# A nanobody against a bacterial SRPBCC family protein

The starting design was a nanobody of 118 residues, modelled against an SRPBCC family protein from bacteria. The binding labels that follow came from assessing predicted structures, so structures and outcomes alike were computed, not measured. Residues are numbered sequentially along each chain, without an antibody numbering scheme.

Target sequence: MKNNQGVVMRSATAEVHITIDASQIESFERIVPIELSSIFTGYGPLPRVVGTQDQTGNWDGAGQSRTVLLSDGSSAQEALTDYQYPAYFAYTVNEFTGILRFLAKEAHGQWWFEQLPGTRTTSIRWKYEFISRKRWLEPVVCLITQHLWKAYMGKALRLSKAQVEAAAA

Starting design: QVQLVESGGGLVQAGGSLRLSCAASRSSSSIRIMGWYRQAPGKQRELVADISIYGYTNYADSVKGRFTIARDNAKNTAYLQMNSLKPEDTAVYYCNAFLSRYGQTDLWGQGTQVTVSS

Predicted structure:
């Protein structure tokens, strides 16, 4: 959480990193349209993804959207905001219907894929930012993001790695 | 049901060339990645080359500069041109295709033997 002259930060961020023993192309092609329920399997009090509905397109271009369904009966809207094959994609998540709706109004995700020079290995960075509903909630949202949500991201990223590497075997 | 039909391969002297082809049968799904893996006796299968639907390619270091992969999206066919072949290139070469849709599917060819004599 940063506050600087001329810029007010009202968001909480987490970033995770992993390397995958697969090319940038294979990693991107398999991860971007991945079945969310296979990598968001629950973490502590955080619900698992049970599925998606009303997806527009094949999750291969900016402007596509879908509804994410969660195990606690809640949902959220996800939309791709940037898609730069095979290196980068970004998305927004909003319209939360669960408990998170009282803390955050939206979230932004960004994924970077970089092939490591001289290898068949991809370095992945995944950054997530929650935008708090109120400025005074930001410390709580930051705490949840940095300690709980970041751990869930790490679990999801490890499951993504396992799926990509198993398919390449 | 989508199937891969492989052709090419055979016996060639070191320094020679071969061209492999892999054609996917009629499919309602987009084939996102096509490529070849190879497996020599007693070794793990390794990627030789692949090519995305948009033309992005990857090559194993051992074949860079000698092998070229290309694809014809209209025919769902990939080609591997293998030049300056070496005895260590001897292996069974398997075509692989990745289909982009819910459930994501990998298809594998039957394999074709490439033997490079010294």
């Amino acid at each position: 959480m940063k506050n600087n002259q001329g810029v007010v930060m009202r968001s909480a961020t987490a970033e995770v990193h992993i390397t995958i023993d697969a090319s940038q192309i294979e990693s991107f092609e398999r991860i971007v349209p991945i079945e969310l329920s296979s990598i968001f399997t629950g973490y502590g009090p955080l619900p698992r993804v049970v599925g998606t509905q009303d997806q527009t397109g094949n999750w291969d271009g900016a402007g596509q959207s879908r509804t994410v369904l969660l195990s606690d009966g809640s949902s959220a809207q996800e939309a791709l905001t940037d898609y730069q094959y095979p290196a980068y994609f970004a998305y927004t998540v909003n319209e939360f219907t669960g408990i998170l709706r009282f803390l955050a109004k939206e979230a932004h995700g960004q994924w970077w894929f970089e092939q490591l020079p001289g290898t068949r290995t991809t370095s992945i960075r995944w950054k997530y930012e929650f935008i708090s509903r109120k400025r005074w909630l930001e410390p709580v949202v930051c705490l949840i993001t940095q300690h709980l949500w970041k751990a869930y991201m790490g679990k999801a990223l490890r499951l993504s790695k396992a799926q990509v590497e198993a398919a390449a075997a | 049901q989508v199937q891969l039909v492989e052709s090419g391969g055979g016996l060639v002297q070191a320094g020679g060339s071969l061209r492999l082809s892999c054609a996917a049968s009629r499919s309602s799904s987009s084939i996102r990645i096509m490529g070849w893996y190879r497996q020599a006796p007693g070794k793990q299968r390794e990627l030789v080359a692949d090519i995305s639907i948009y033309g992005y390619t990857n090559y194993a270091d051992s074949v860079k500069g000698r092998f070229t992969i290309a694809r014809d999206n209209a025919k769902n066919t990939a080609y591997l041109q293998m030049n300056s072949l070496k005895p260590e290139d001897t292996a069974v070469y398997y075509c692989n295709a990745f289909l982009s849709r819910y459930g994501q599917t990998d298809l594998w060819g039957q394999g074709t033997q490439v033997t490079v004599s010294s």

The nanobody sat across a helical stretch of the target containing Ile25, Glu26, Glu29 and Arg30. From CDR1, Arg32 formed a salt bridge with target Glu29, and Ile33 rested against Ile25 and Glu29. From CDR3, Phe98 lay against target Glu29 and Arg30, while Asp106 paired with the charge of Arg30.

CDR2 met the neighbouring loops. Its Ser52 hydrogen-bonded to target Tyr85, Tyr54 leaned on the same residue, and Tyr56 covered Ile25, Tyr85 and Pro86. Binder Asn58 touched target Ser23, binder Asp50 lay near the like-charged target Glu26, and framework Leu47 met target Arg120.

Each trial made one or two swaps in the template, meaning the best design up to that point.

## CDR1 and CDR3 along the target helix

Trial 1 tested Ile33Leu/Gln104Pro, and the predicted verdict was a gain. Ile33 had contacted target Ile25 and Glu29, whereas leucine lay against Glu26 and Glu29. In CDR3, Gln104 had only grazed target Arg30, Pro33 and Ile34, but proline settled against Ile34. Elsewhere, binder Arg32 added a salt bridge to target Asp60, Arg45 reached target Ala169, and Ser100 met target Pro33. Leucine may have fitted the helix better, or proline may have steadied the loop, but the two effects could not be separated. Both swaps entered the template.

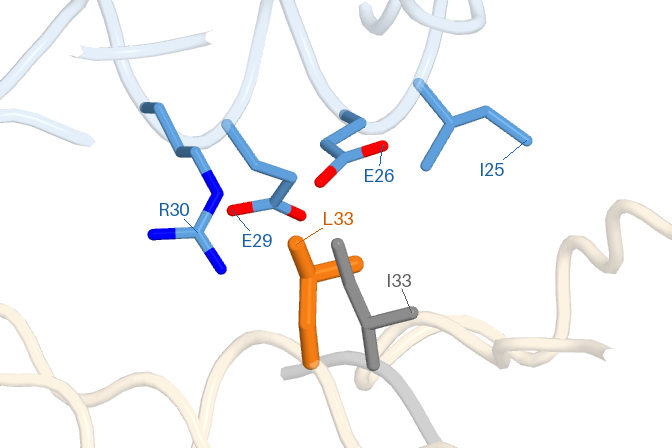
Ile33Leu, with the old side chain in gray, the new one in orange, and target Ile25, Glu26, Glu29 and Arg30 in blue. Throughout, dashed lines are the polar contacts of just the one model drawn; some don't hold up in repeat predictions, and the text doesn't count them.

Relative to the template, Phe98Lys in trial 2 made the predicted interaction far weaker. Phenylalanine had rested on target Arg30, and with lysine no reliable binding arrangement emerged. An aromatic ring can lie flat against an arginine, so this swap probably traded a good packing surface for repulsion between positive charges.

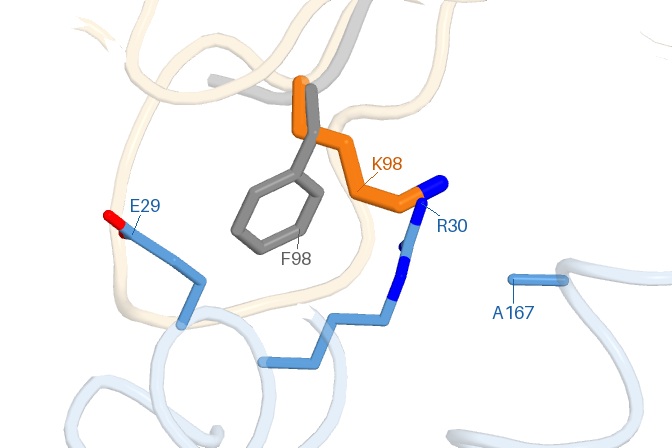
Phe98Lys laid onto the earlier design's pose, beside target Glu29, Arg30 and Ala167.

Trial 3, Ile53Asn/Ser100His, was a predicted regression from the template. Neither residue at CDR2 position 53 made steady contact with the target. His100 kept the serine's contact with target Pro33 and added hydrogen bonds to the backbone of target Glu29 and Asn58, while binder Arg45 lost target Ala169. These contacts did not readily explain the decline, and either swap could have caused it. Extra hydrogen bonds were no guarantee of a better design.

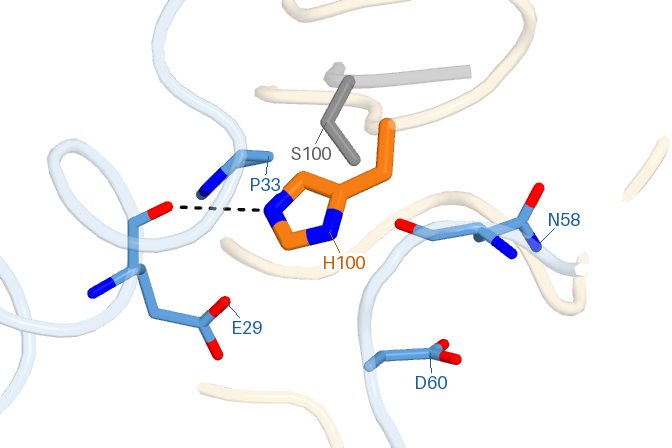
Ser100His among target Glu29, Pro33, Asn58 and Asp60.

In trial 4, Thr57Val/Phe98Asp rendered the binder much less sticky in the prediction. Thr57, in CDR2, had only brushed target Ile25, while Phe98 had covered Arg30. The variant could not be placed with confidence. Aspartate might seem a natural partner for arginine, but it offers little of a ring's packing surface and would sit near the acidic target Glu29. The valine's share of the loss was unknown.

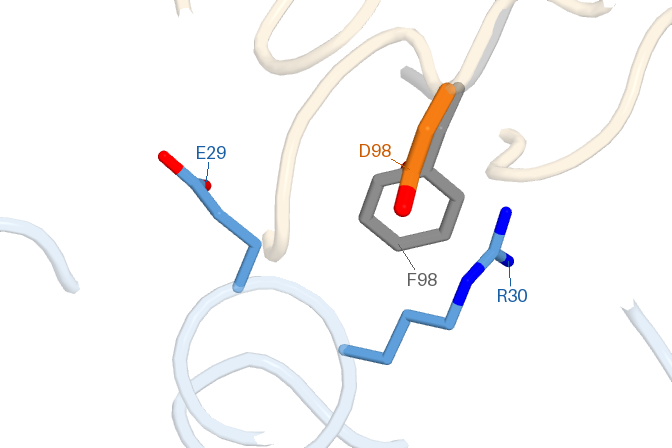
Phe98Asp laid onto the earlier design's pose, next to target Glu29 and Arg30.

## CDR2 and the target's Tyr85

Trial 5 tested Leu33Val/Ser52Asp, and the predicted verdict was a large loss. Leu33 had lain against target Glu26 and Glu29, and Ser52 had hydrogen-bonded to Tyr85. The variant had no dependable placement. Valine may have been too short to reach the helix, and aspartate may have brought unwelcome charge to an already acidic region.

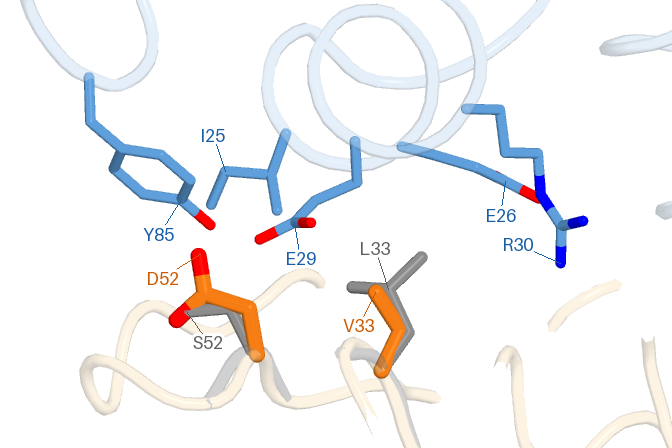
Leu33Val/Ser52Asp laid onto the earlier design's pose, with target Ile25, Glu26, Glu29, Arg30 and Tyr85.

Against the template, Ser52Tyr/Asn58His in trial 6 weakened the predicted interaction greatly. Both swaps put rings in place of smaller polar side chains, one that had bonded to target Tyr85 and one that had touched Ser23. With no trustworthy complex to inspect, crowding was only a plausible explanation. Tyrosine keeps a hydroxyl, but holds it much farther from the backbone than serine does.

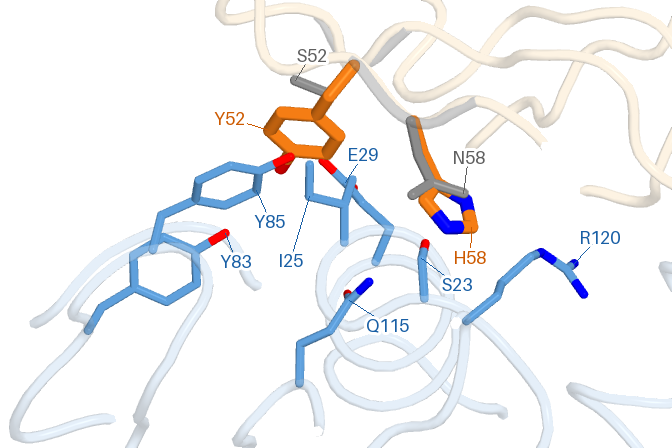
Ser52Tyr/Asn58His laid onto the earlier design's pose, near target Ser23, Ile25, Tyr85 and Arg120.

Trial 7, Ser52Met/Ile53Leu, was a steep predicted regression. Methionine removed the hydroxyl that had bonded to target Tyr85, while Ile53 had made no lasting contact, and the binder's position became uncertain. Three different replacements of Ser52 had now accompanied large losses. That suggested a need for a small hydrogen-bonding residue, although each had come with a second swap.

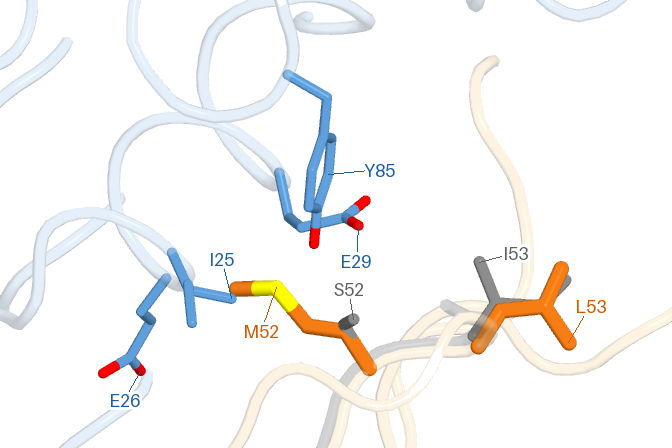
Ser52Met/Ile53Leu laid onto the earlier design's pose, with target Ile25, Glu26, Glu29 and Tyr85.

## CDR3 and CDR1 around the target's Glu29 and Arg30

In trial 8, Pro104Ile left the binder less sticky in the prediction. Proline had sat against target Ile34, whereas isoleucine merely skimmed Arg30, Ile34 and Gln163. Like the original glutamine, it approached several residues without settling on any. Proline's compact ring and constrained backbone thus seemed to matter more than hydrophobicity alone.

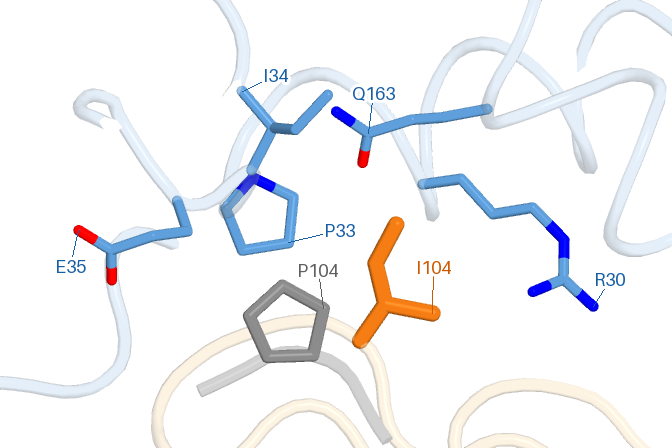
Pro104Ile near target Arg30, Pro33, Ile34 and Gln163.

Trial 9 tested Phe98Tyr, and the predicted verdict was a large loss. Tyrosine still rested on target Arg30. Binder Tyr56 gained a hydrogen bond to the backbone of target Tyr85, and Arg45 lost target Ala169. These changes did not account for so large a decline. Perhaps the added hydroxyl had too little room, or was shielded from water without finding a partner.

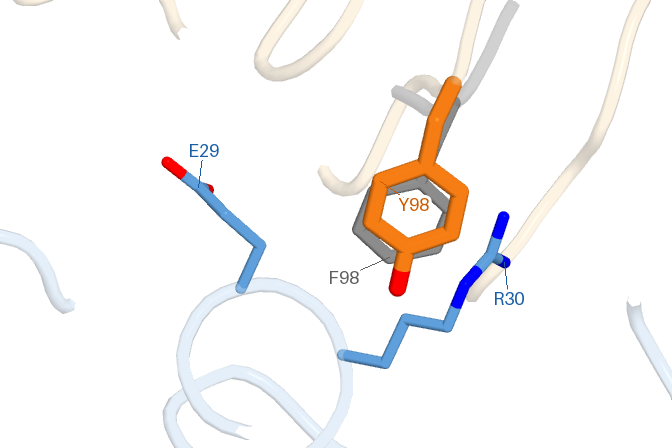
Phe98Tyr beside target Glu29 and Arg30.

Compared with the template, Arg32Val in trial 10 made the predicted interaction much weaker. Arg32 had lain along target Glu29 and formed salt bridges with both Glu29 and Asp60. Valine has neither the reach nor the charge for this, and no convincing complex was found. As a single swap, it pointed directly to Arg32 as an anchor.

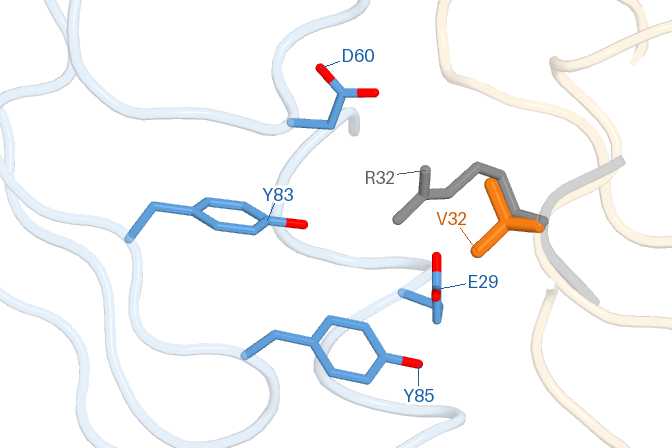
Arg32Val laid onto the earlier design's pose, facing target Glu29, Asp60, Tyr83 and Tyr85.

Trial 11, Phe98Trp, was a severe predicted regression from the template. Where phenylalanine had fitted against target Arg30, tryptophan left the binder without a well-defined placement. Together with the tyrosine result, this suggested that aromatic character was not enough, and that the site was closely matched to phenylalanine's size and nonpolar ring.

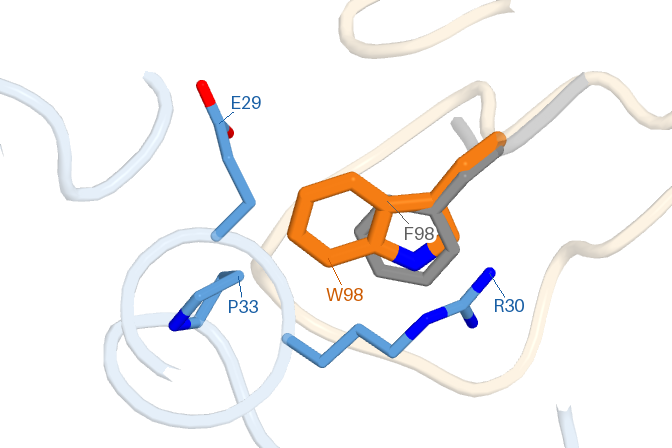
Phe98Trp laid onto the earlier design's pose, with target Glu29, Arg30 and Pro33.

## The binder near the target's Ser23 and Ile25

In trial 12, Leu33Phe/Asn58Asp rendered the binder far less sticky in the prediction. Leu33 had contacted target Glu26 and Glu29, and binder Asn58 had touched Ser23. The variant's contacts could not be reliably assigned. Phenylalanine may have been too bulky against the helix, or the new negative charge may have been poorly accommodated.

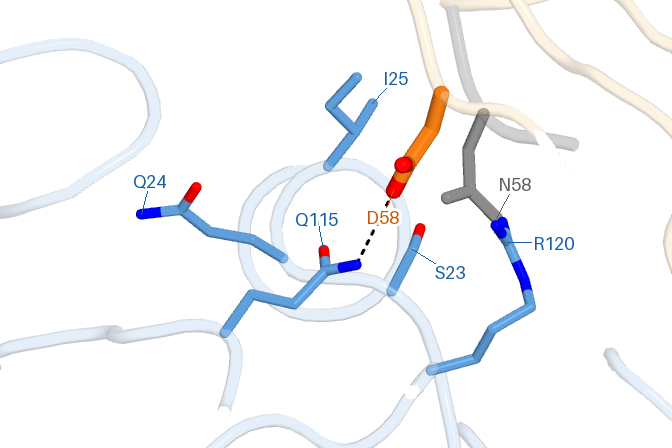
Binder Asn58Asp near target Ser23, Gln24, Ile25 and Arg120.

Trial 13 tested Asn58Ser, and the predicted verdict was a gain. The binder's asparagine had touched target Ser23, whereas serine lay against Ile25. A smaller, uncharged side chain may have let CDR2 sit more comfortably, which would also fit the earlier losses involving histidine and aspartate. Binder Arg45 again lost target Ala169, so that contact appeared dispensable. Ser58 joined the template.

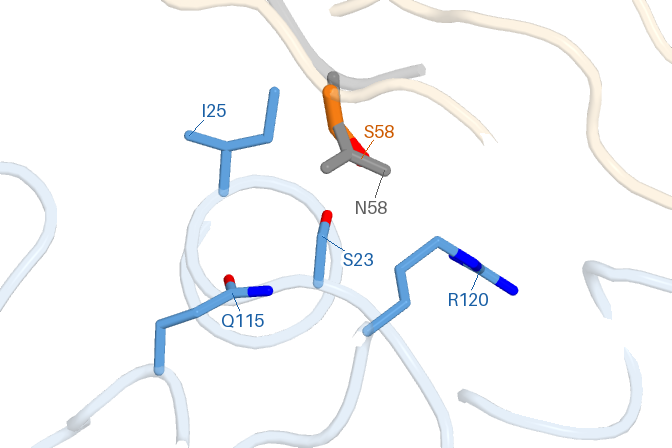
Binder Asn58Ser with target Ser23, Ile25, Gln115 and Arg120.

## CDR3 across the target's Arg30, Pro33 and Asn58

Relative to the updated template, Asp106Phe in trial 14 made the predicted interaction far weaker. Aspartate had formed a salt bridge with target Arg30, and phenylalanine gave no credible bound arrangement. The arginine seemed to need two different partners, a ring at binder position 98 and a negative charge at 106.

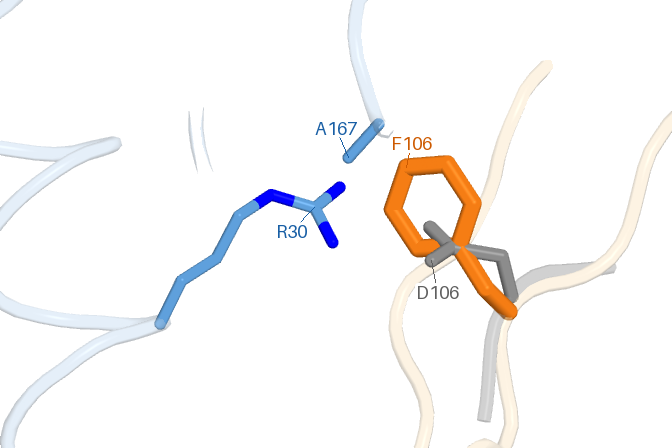
Asp106Phe laid onto the earlier design's pose, near target Arg30 and Ala167.

Trial 15, Arg101Met, brought essentially no predicted change from the template. Both side chains rested against target Asn58, suggesting that this contact relied on a long, flexible chain more than on positive charge. The template kept Arg101.

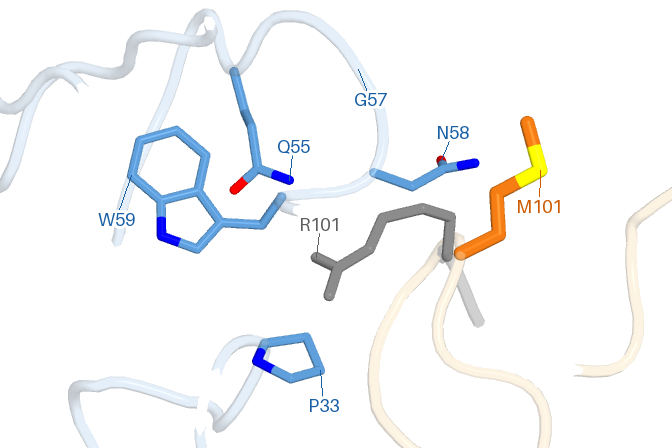
Arg101Met beside target Pro33, Gly57, Asn58 and Trp59.

In trial 16, Ser100Val made the binder stickier in the prediction. In the current template, serine made only glancing contact with target Asn58, whereas valine nestled against both Pro33 and Asn58. Its compact nonpolar branches probably filled space that serine left open, without the bulk of the histidine tried earlier. Val100 was carried forward.

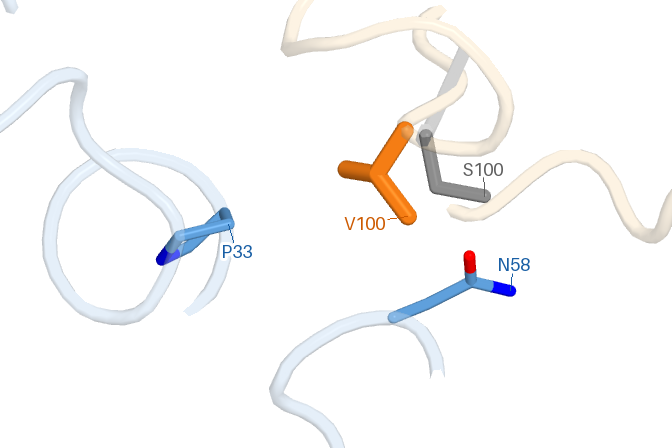
Ser100Val against target Pro33 and Asn58.

Trial 17 tested Phe98Asp on its own, and the predicted verdict was a large loss. Phenylalanine had still rested on target Arg30, and without it the complex could not be confidently modelled. Aspartate was therefore enough to cause a loss without the Thr57Val of trial 4. The chance of a salt bridge apparently did not compensate for the missing ring.

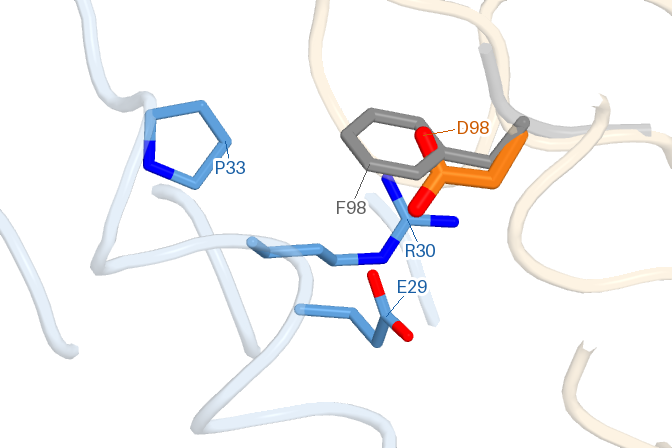
Phe98Asp laid onto the earlier design's pose, with target Glu29, Arg30 and Pro33.

## What the target wants from a binder

The best design overall came from trial 16 and carried Ile33Leu/Asn58Ser/Ser100Val/Gln104Pro. Its predicted binding was far better than that of the start, and its interface was modelled with confidence.

Final design: QVQLVESGGGLVQAGGSLRLSCAASRSSSSIRLMGWYRQAPGKQRELVADISIYGYTSYADSVKGRFTIARDNAKNTAYLQMNSLKPEDTAVYYCNAFLVRYGPTDLWGQGTQVTVSS

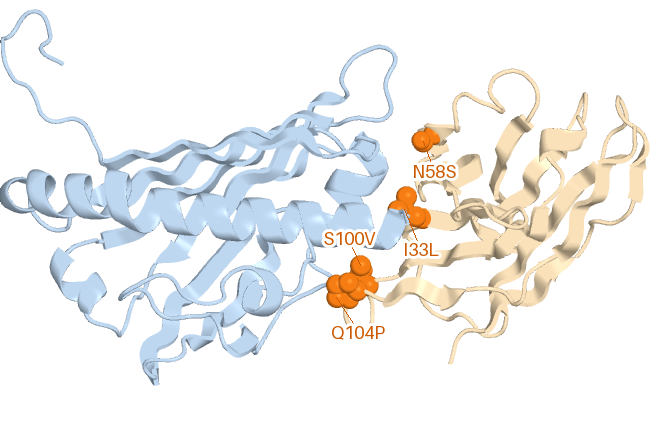
The whole final complex, with the target in pale blue, the binder in pale orange and the side chains that differ from the start as orange spheres.

In this model, binder Arg32 kept both salt bridges and also hydrogen-bonded to target Tyr83. Leu33 lay against target Ile25 and Glu29, Ser58 hydrogen-bonded to target Arg120, and framework Tyr37 touched target Ala168.

The predictions favored three anchors on the binder: a long, positive Arg32 for target Glu29 and Asp60, and both Phe98 and an acidic Asp106 for target Arg30. Around these they favored a small, neutral serine at 58, a compact valine at 100 against target Pro33 and Asn58, and proline over isoleucine at 104. Position 101 accepted either arginine or methionine.

A medium aliphatic residue at 33 and a serine at 52, bonded to target Tyr85, also appeared to suit the site, though that evidence came only from paired swaps. Binder Tyr54 and Tyr56 remained against target Tyr85, and Asp50 remained near target Glu26, but none of the three was varied.

The predictions argued against removing either charged anchor and against every replacement tried for Phe98, even its closest aromatic relatives. More tentatively, they disfavored added bulk or negative charge at binder positions 52 and 58.